# Fitting a nanobody to a BolA-like protein

The helical site on this eumetazoan BolA-like protein mixes nonpolar side chains with lysine, arginine and glutamate. A binder must cover the greasy surface while leaving each nearby charge either a partner or access to water. Every structure and binding effect described here is computed rather than measured.

Target sequence: MATEEKPIETAILKVLKEKLQPKHLEVINESYMHNVPKGAETHFKVYIVADEFESMTLIKRHRLVNGILKEALDWKFPHALSIDAKSTSQWDPNYATEKSPNCKGGFGK

Starting nanobody: QVQLQESGGGLVQAGGSLRLSCTTSGFTHIYFDGSWFRQAPGEEREFVGRIFIFIGSTRYADSVKGRFTISRDNAKNTFYLQMNSLKTEDTAVYYCAAFDLIDLEDYWGQGTQVTVSS

Backbone model:
């Protein structure tokens, strides 16, 4: 009997794979970089490479990824989402996406 | 050039059904929500319902919930409004609209008349 671990991470992976058929996709839980409980799923980085992005500016790519995730996750949408979206022609397989800057916890303003 | 064209309007008896179609053309991508509005004589244009592109979620005005259904066929570049259990109060010009989520542009059809007789 499997228990769902990392439900938000798993949902992000599933819906982006289905909707964009990316050549490369990484979903990185960055919550540990913030003052939140262990195992939290509040802060994510998405690194995604897709052919469809070739004809889009960076802001349009972000709108597309955000639009997909906001509709699919609804109230489960993470507190913070960072997107690194490249077309296949921009993709360097040796590239490691940069981590988001540290934040002083999601508890304070 | 983006164009929206409604079809399927007409005269129908109360309690009857109609299906409106909104055929879209000229989009360079598929990332737009489809929506229906209506306007009766002397009234403001009123929201009827919306179908969202990514998952296909729908939302409806309270006045039509349970009676109207929006659906979408991306292969035919068309979205639909199925109107059941029609009432004389549903008489209006119905407009389809497309809200482009990538370019942030809104597009409107010319409208089609729906008349519900008692």
């Amino acid at each position: 009997m499997a228990t769902e671990e990392k439900p938000i991470e798993t949902a992000i992976l599933k819906v982006l794979k289905e909707k964009l058929q990316p050549k490369h996709l990484e979903v990185i839980n960055e919550s540990y970089m913030h003052n939140v409980p262990k195992g939290a799923e509040t802060h994510f980085k998405v690194y995604i490479v897709a052919d469809e992005f070739e004809s889009m500016t960076l802001i349009k790519r972000h709108r597309l990824v955000n639009g997909i995730l906001k509709e699919a996750l609804d109230w489960k949408f993470p507190h913070a989402l960072s997107i690194d979206a490249k077309s296949t022609s921009q993709w360097d397989p040796n590239y490691a996406t940069e981590k988001s800057p540290n934040c002083k916890g999601g508890f304070g303003k | 050039q983006v164009q929206l064209q409604e079809s399927g309007g007409g005269l129908v008896q109360a309690g009857g059904s109609l299906r409106l179609s909104c055929t879209t053309s000229g989009f360079t991508h598929i990332y737009f929500d489809g929506s229906w509005f209506r306007q009766a004589p002397g009234e403001e244009r009123e929201f009827v319902g919306r179908i969202f592109i990514f998952i296909g979620s729908t939302r409806y005005a309270d006045s039509v919930k349970g009676r109207f259904t929006i659906s979408r066929d991306n292969a035919k570049n068309t979205f639909y409004l199925q109107m059941n259990s029609l009432k004389t109060e549903d008489t209006a010009v119905y407009y389809c609209a497309a809200f482009d989520l990538i370019d942030l542009e809104d597009y409107w059809g010319q409208g089609t008349q729906v008349t519900v007789s008692s």

Numbering runs sequentially along each chain, with no antibody scheme. Of the nanobody's binding loops, CDR1 meets target E52 and L64, CDR2 gathers around target E71, and CDR3 lies against target K60, R63 and L64. Each variant is built from the best design so far, initially this starting sequence.

## CDR2 around target E71

Binder I53 only grazes target E71. Were the binder to carry I to Y at position 53, how would it fare?

Prediction: Likely far worse than the starting design. No reliable pose emerges, so contacts cannot explain the loss, though the loop may lack room for a ring here.

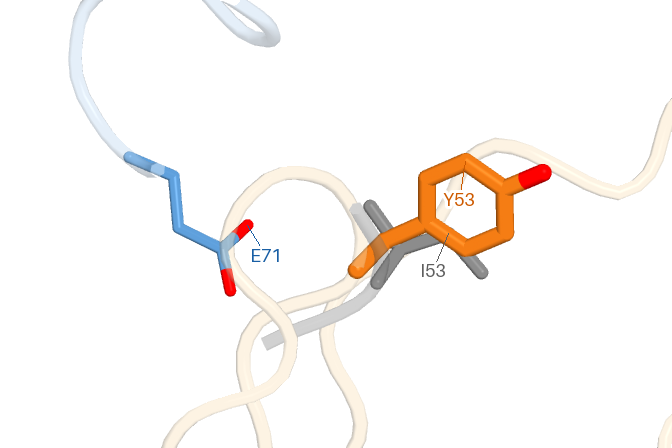
I to Y at position 53, overlaid on the earlier pose near target E71, with the old side chain gray, the new one orange and the target blue. Only one of the repeated predictions is pictured each time, with dashes for its possible hydrogen bonds; a bond that most other predictions lack is treated as absent in the text.

Binder I55 rests against target E71 and A72 and makes a backbone hydrogen bond to E71. True or false: I to L at position 55, together with I to W at position 53, strengthens binding?

Prediction: False; binding is expected to weaken. The binder's placement is uncertain, and this variant alone cannot separate the two edits.

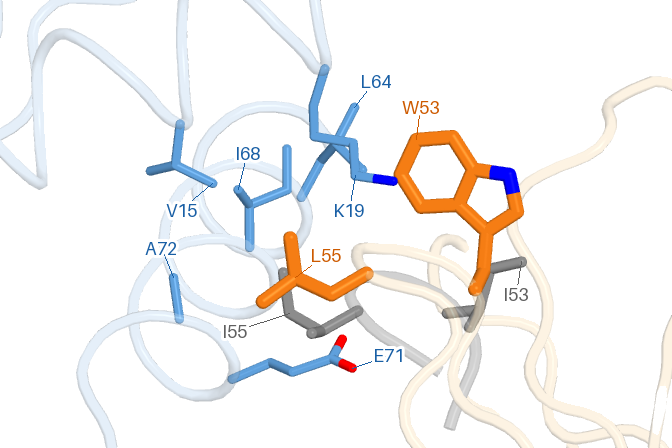
I to L at position 55 and I to W at position 53, near target K19, E71 and A72.

Binder F52, like I55, lies against target E71. Is this binder improved by F to Y at position 52 with I to K at position 55?

Prediction: It appears not; modelled binding worsens greatly. There is no dependable pose to inspect, but replacing a nonpolar contact with a charge is one possible cost.

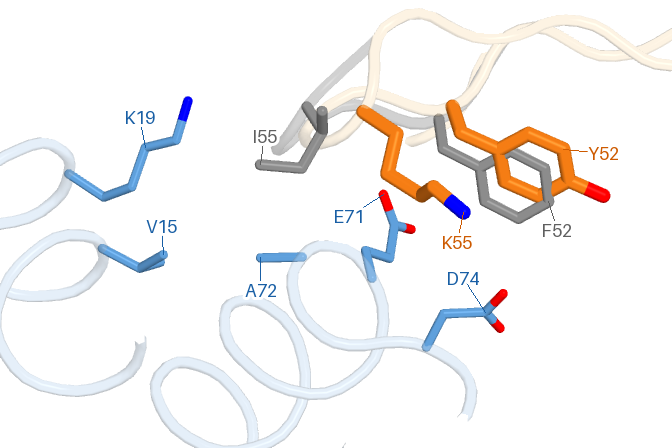
F to Y at position 52 and I to K at position 55, near target K19, E71 and D74.

## CDR3 along target K60 and R63

Binder D103 forms a salt bridge with target K60. Does D to E at position 103 leave the target bound more firmly?

Prediction: No, less firmly, and the computed pose is unreliable. Since the charge is unchanged, the extra length of glutamate may suit this spot poorly.

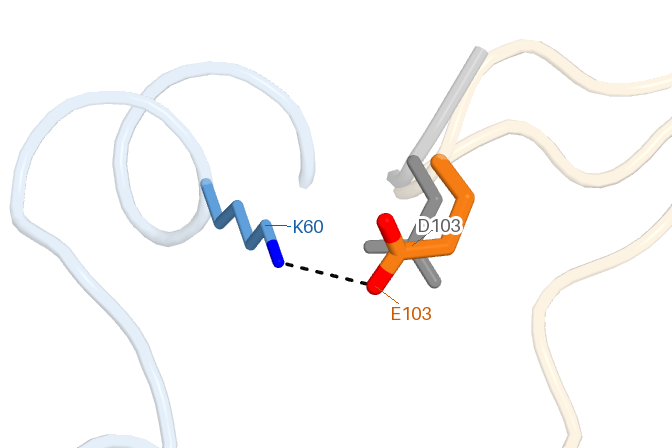
D to E at position 103, beside target K60.

Binder I102 touches target K60, R63 and L64, with a backbone hydrogen bond to R63. How would the binder fare with I to L at position 102?

Prediction: Likely better, and the edit is carried forward. L102 keeps the hydrogen bond and the packing against K60 and L64, though not against R63. No new contact explains the gain; branching farther from the backbone may simply fit better.

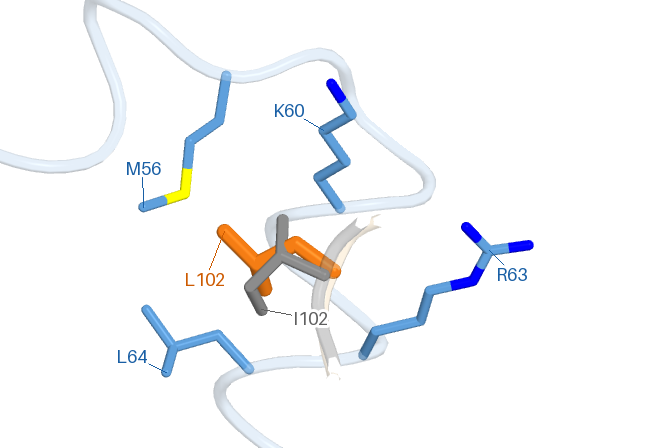
I to L at position 102, among target M56, K60, R63 and L64.

## The helical face around target K19 and I68

Binder I55 still sits against target E71 and A72. True or false: I to L at position 55, on its own, strengthens binding?

Prediction: True, computed binding improves, and L55 joins L102 in the best design so far. Its partners and backbone hydrogen bond are unchanged, suggesting a subtler benefit of shape. In hindsight, tryptophan at position 53 is the likelier problem in the earlier pair.

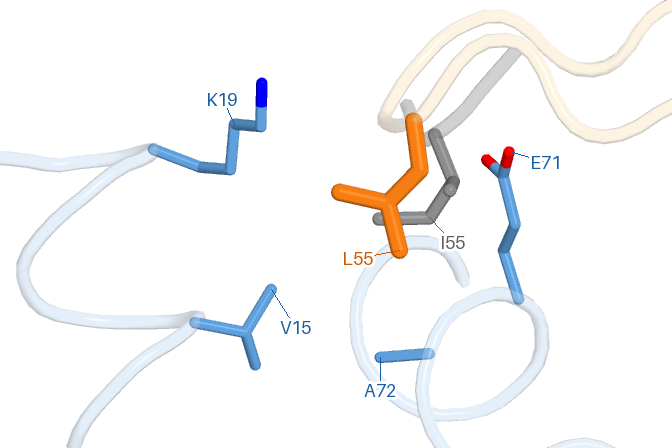
I to L at position 55, near target V15, K19, E71 and A72.

Binder L55 now contacts target E71 and A72, while L101 in CDR3 only brushes target R63. Is the binder improved by L to F at position 55 with L to I at position 101?

Prediction: It appears so, and both edits are kept. F55 retains the earlier contacts and also reaches target V15, K19 and I68, whereas I101 remains at the fringe. The ring plausibly covers more nonpolar surface, but this pair alone cannot assign the credit.

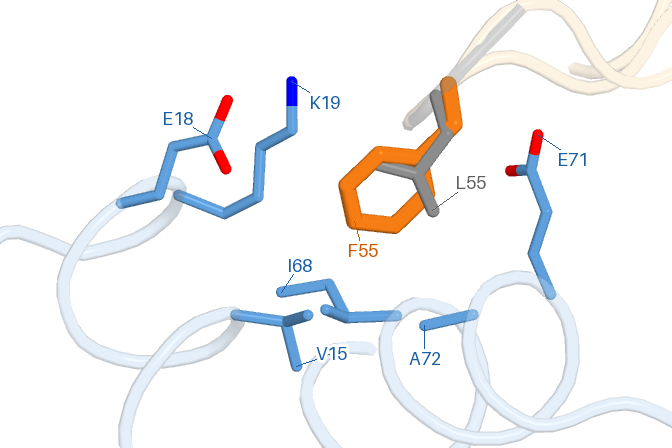
L to F at position 55, among target V15, K19, I68, E71 and A72.

Binder F54 covers target L64, G67 and I68 and makes backbone hydrogen bonds to K19 and E71. Does F to I at position 54 give a firmer hold?

Prediction: No, a far looser hold is expected. I54 keeps those bonds but leaves L64 and G67, packing against K19, I68 and E71. Binder F55 loses I68, and binder G56 and S57 lose their backbone bonds to E71. Glycine leaves a hollow on a helix, and a flat ring lying there may position the whole loop.

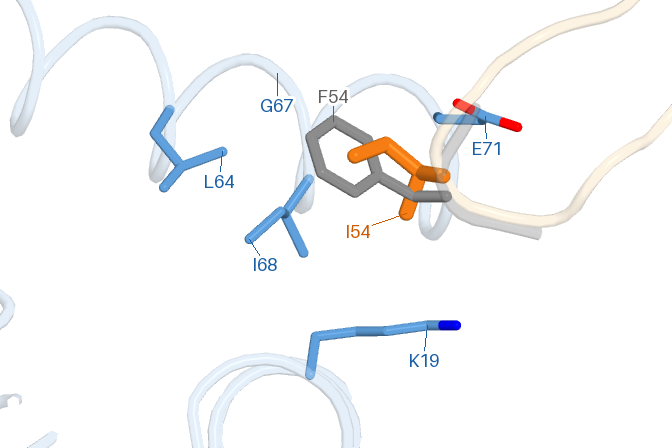
F to I at position 54, among target K19, L64, G67, I68 and E71.

## Side chains facing target L64, E71 and R63

In the best design so far, binder L102 nestles against target M56, K60 and L64. Were it changed, L to Q at position 102, how would the binder fare?

Prediction: Likely worse. Q102 still touches K60, keeps the backbone bond to R63 and adds a hydrogen bond to the K60 backbone, but loses M56 and L64. The new bond apparently cannot repay the lost nonpolar packing.

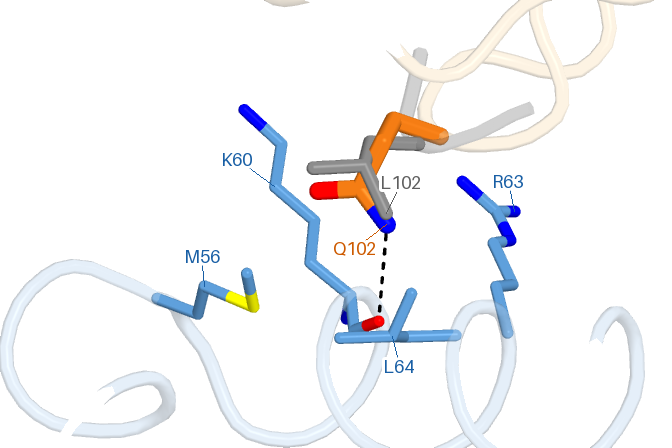
L to Q at position 102, among target M56, K60, R63 and L64.

Binder S57 touches target E71 and hydrogen-bonds to it through both backbone and side chain. True or false: S to L at position 57 strengthens binding?

Prediction: False; predicted binding weakens. L57 touches E71 but makes neither bond, and binder D33 now sits close to that glutamate. Losing donors while nearing another negative charge probably penalizes the carboxylate.

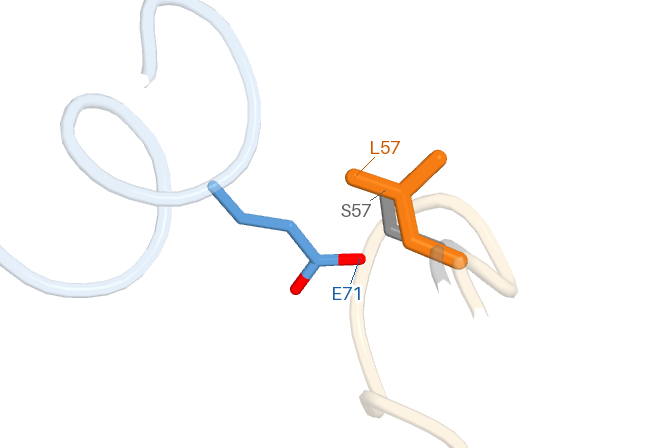
S to L at position 57, beside target E71.

The ring of binder F52 leans on target E71. Is the binder improved by F to Y at position 52 alone?

Prediction: It appears not; little changes, and F52 stays. Y52 also rests on E71, so the added hydroxyl seems tolerated without contributing.

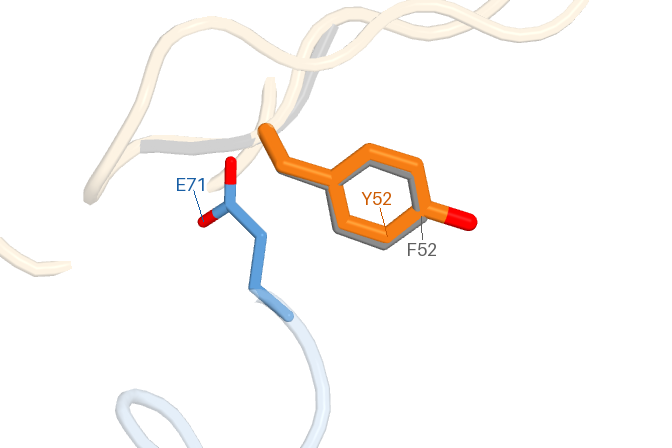
F to Y at position 52, beside target E71.

Binder I101 hardly reaches target R63. Does reverting it, I to L at position 101, leave the target bound more firmly?

Prediction: No, about as firmly in the model, so I101 stays. L101 is just as peripheral. This isolates F55 as the source of the earlier paired gain.

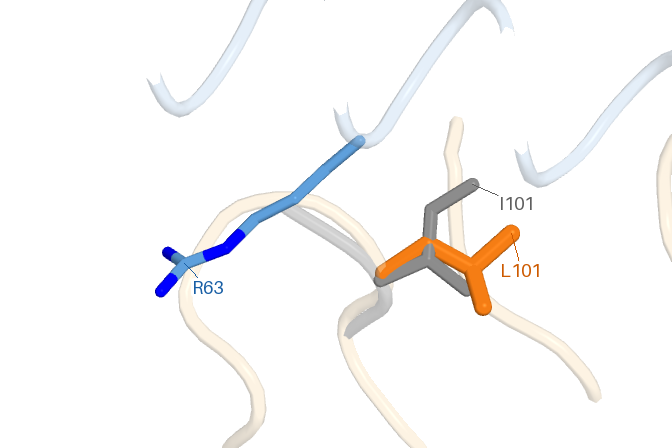
I to L at position 101, beside target R63.

## The CDR2 rings beside target E71

Binder F52 contacts target E71, while F55 spans V15, K19, I68, E71 and A72. How would the binder fare with F to N at position 52 and F to L at position 55?

Prediction: Likely far worse. N52 still meets E71, but L55 touches only K19 and E71, and binder residues 54 through 57 all lose their backbone bonds to E71. Removing both rings may unseat the loop, though each edit's share is unclear.

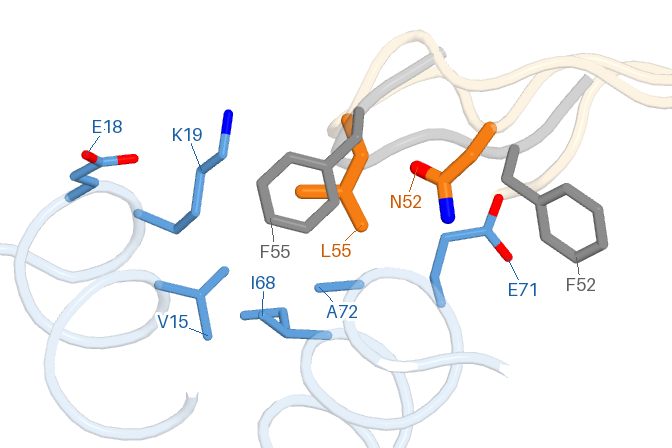
F to N at position 52 and F to L at position 55, near target V15, K19, I68 and E71.

Target E71 is the only packing partner of binder F52. True or false: F to I at position 52 strengthens binding?

Prediction: False; binding is computed to weaken. I52 still touches E71, so the contacts offer no explanation. A flat ring may fit against the glutamate better than a branched chain does.

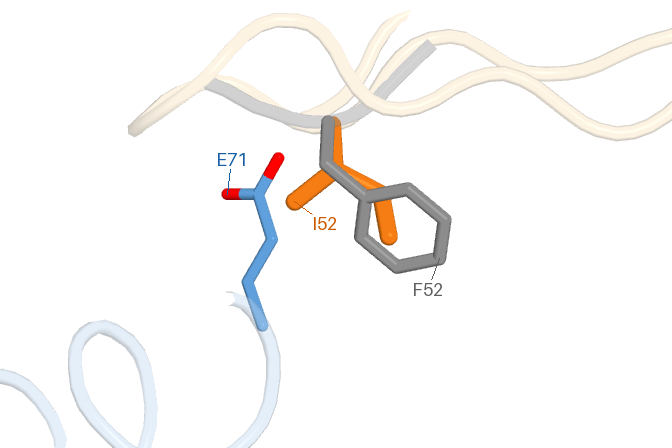
F to I at position 52, beside target E71.

Binder F52 and F55 both meet target E71, with F55 extending to V15, K19, I68 and A72. Is the binder improved by F to Y at position 52 with F to K at position 55?

Prediction: It appears not; modelled binding worsens sharply. Y52 scarcely reaches E71, and K55 contacts only that residue. Binder G56 and S57 lose their hydrogen bonds to E71, while binder F54 and the negative D33 draw close to it. Since Y52 alone is neutral, lysine is the likely cause, poorly matched to a nonpolar patch beside positive K19.

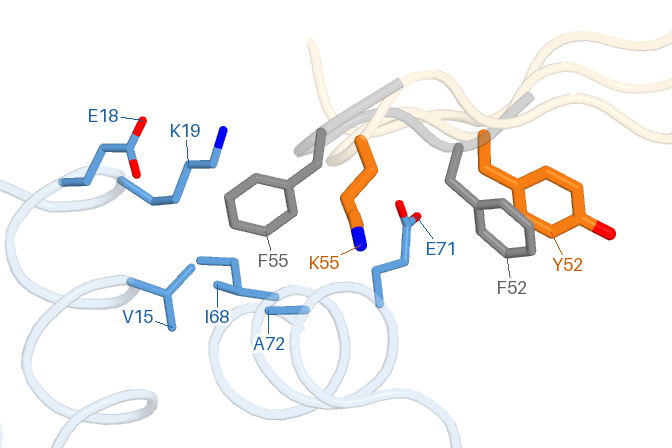
F to Y at position 52 and F to K at position 55, near target V15, K19, I68 and E71.

Starting again with binder F52 against target E71, does F to P at position 52 give a firmer hold?

Prediction: No, a far weaker one is expected, with no trustworthy pose. Proline removes both the aromatic ring and a backbone NH, and may distort CDR2.

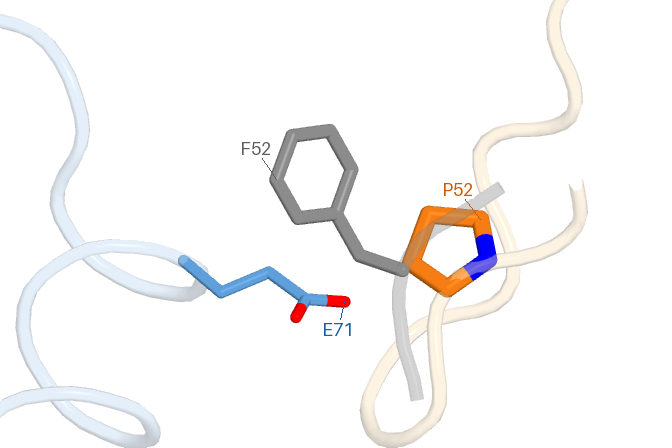
F to P at position 52, beside target E71.

Histidine offers a smaller, polar ring where binder F52 meets target E71. Were the binder to carry F to H at position 52, how would it fare?

Prediction: Likely far worse. The pose is too uncertain to show why. Given that tyrosine is tolerated, the position may need a larger, less polar ring than histidine's.

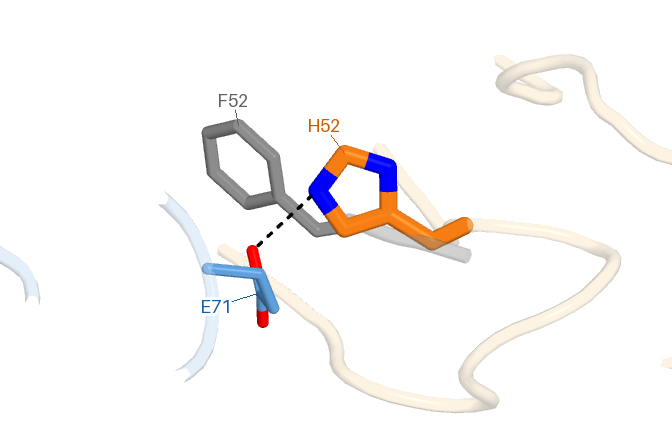
F to H at position 52, beside target E71.

## The interface as a whole

The best design overall carries I to F at position 55, L to I at position 101 and I to L at position 102. It is predicted to bind far better than the start, with moderate confidence in the modelled interface.

Final nanobody: QVQLQESGGGLVQAGGSLRLSCTTSGFTHIYFDGSWFRQAPGEEREFVGRIFIFFGSTRYADSVKGRFTISRDNAKNTFYLQMNSLKTEDTAVYYCAAFDILDLEDYWGQGTQVTVSS

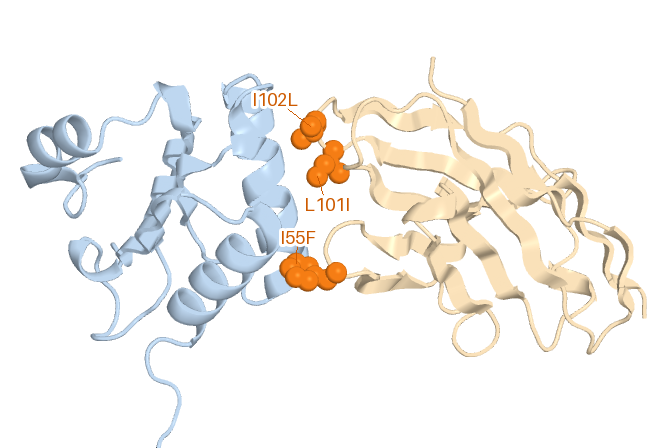
The final complex, with the target pale blue, the binder pale orange and side chains that differ from the start as orange spheres.

The predictions favor a CDR2 that combines nonpolar packing with hydrogen bonds. Binder F54 lies over target L64, G67 and I68, and binder F55 reaches V15, K19 and A72. The backbone of residues 54 through 57, helped by the S57 hydroxyl, holds target E71, against which position 52 does best with phenylalanine or tyrosine.

In CDR3, they favor leucine at 102 against target M56 and L64, and aspartate at 103 opposite K60, while 101 accepts leucine or isoleucine. Binder Y31 hydrogen-bonds to target E52, binder R59 pairs with target D74, and binder L104 rests on target R63, but no variant tests these.

The predictions argue against large aromatics at 53, lysine at 55, glutamine at 102, a longer acid at 103 and leucine in place of the serine at 57. Above all, they favor keeping six-membered aromatic rings at 52, 54 and 55, around a loop that supplies hydrogen bonds to target E71.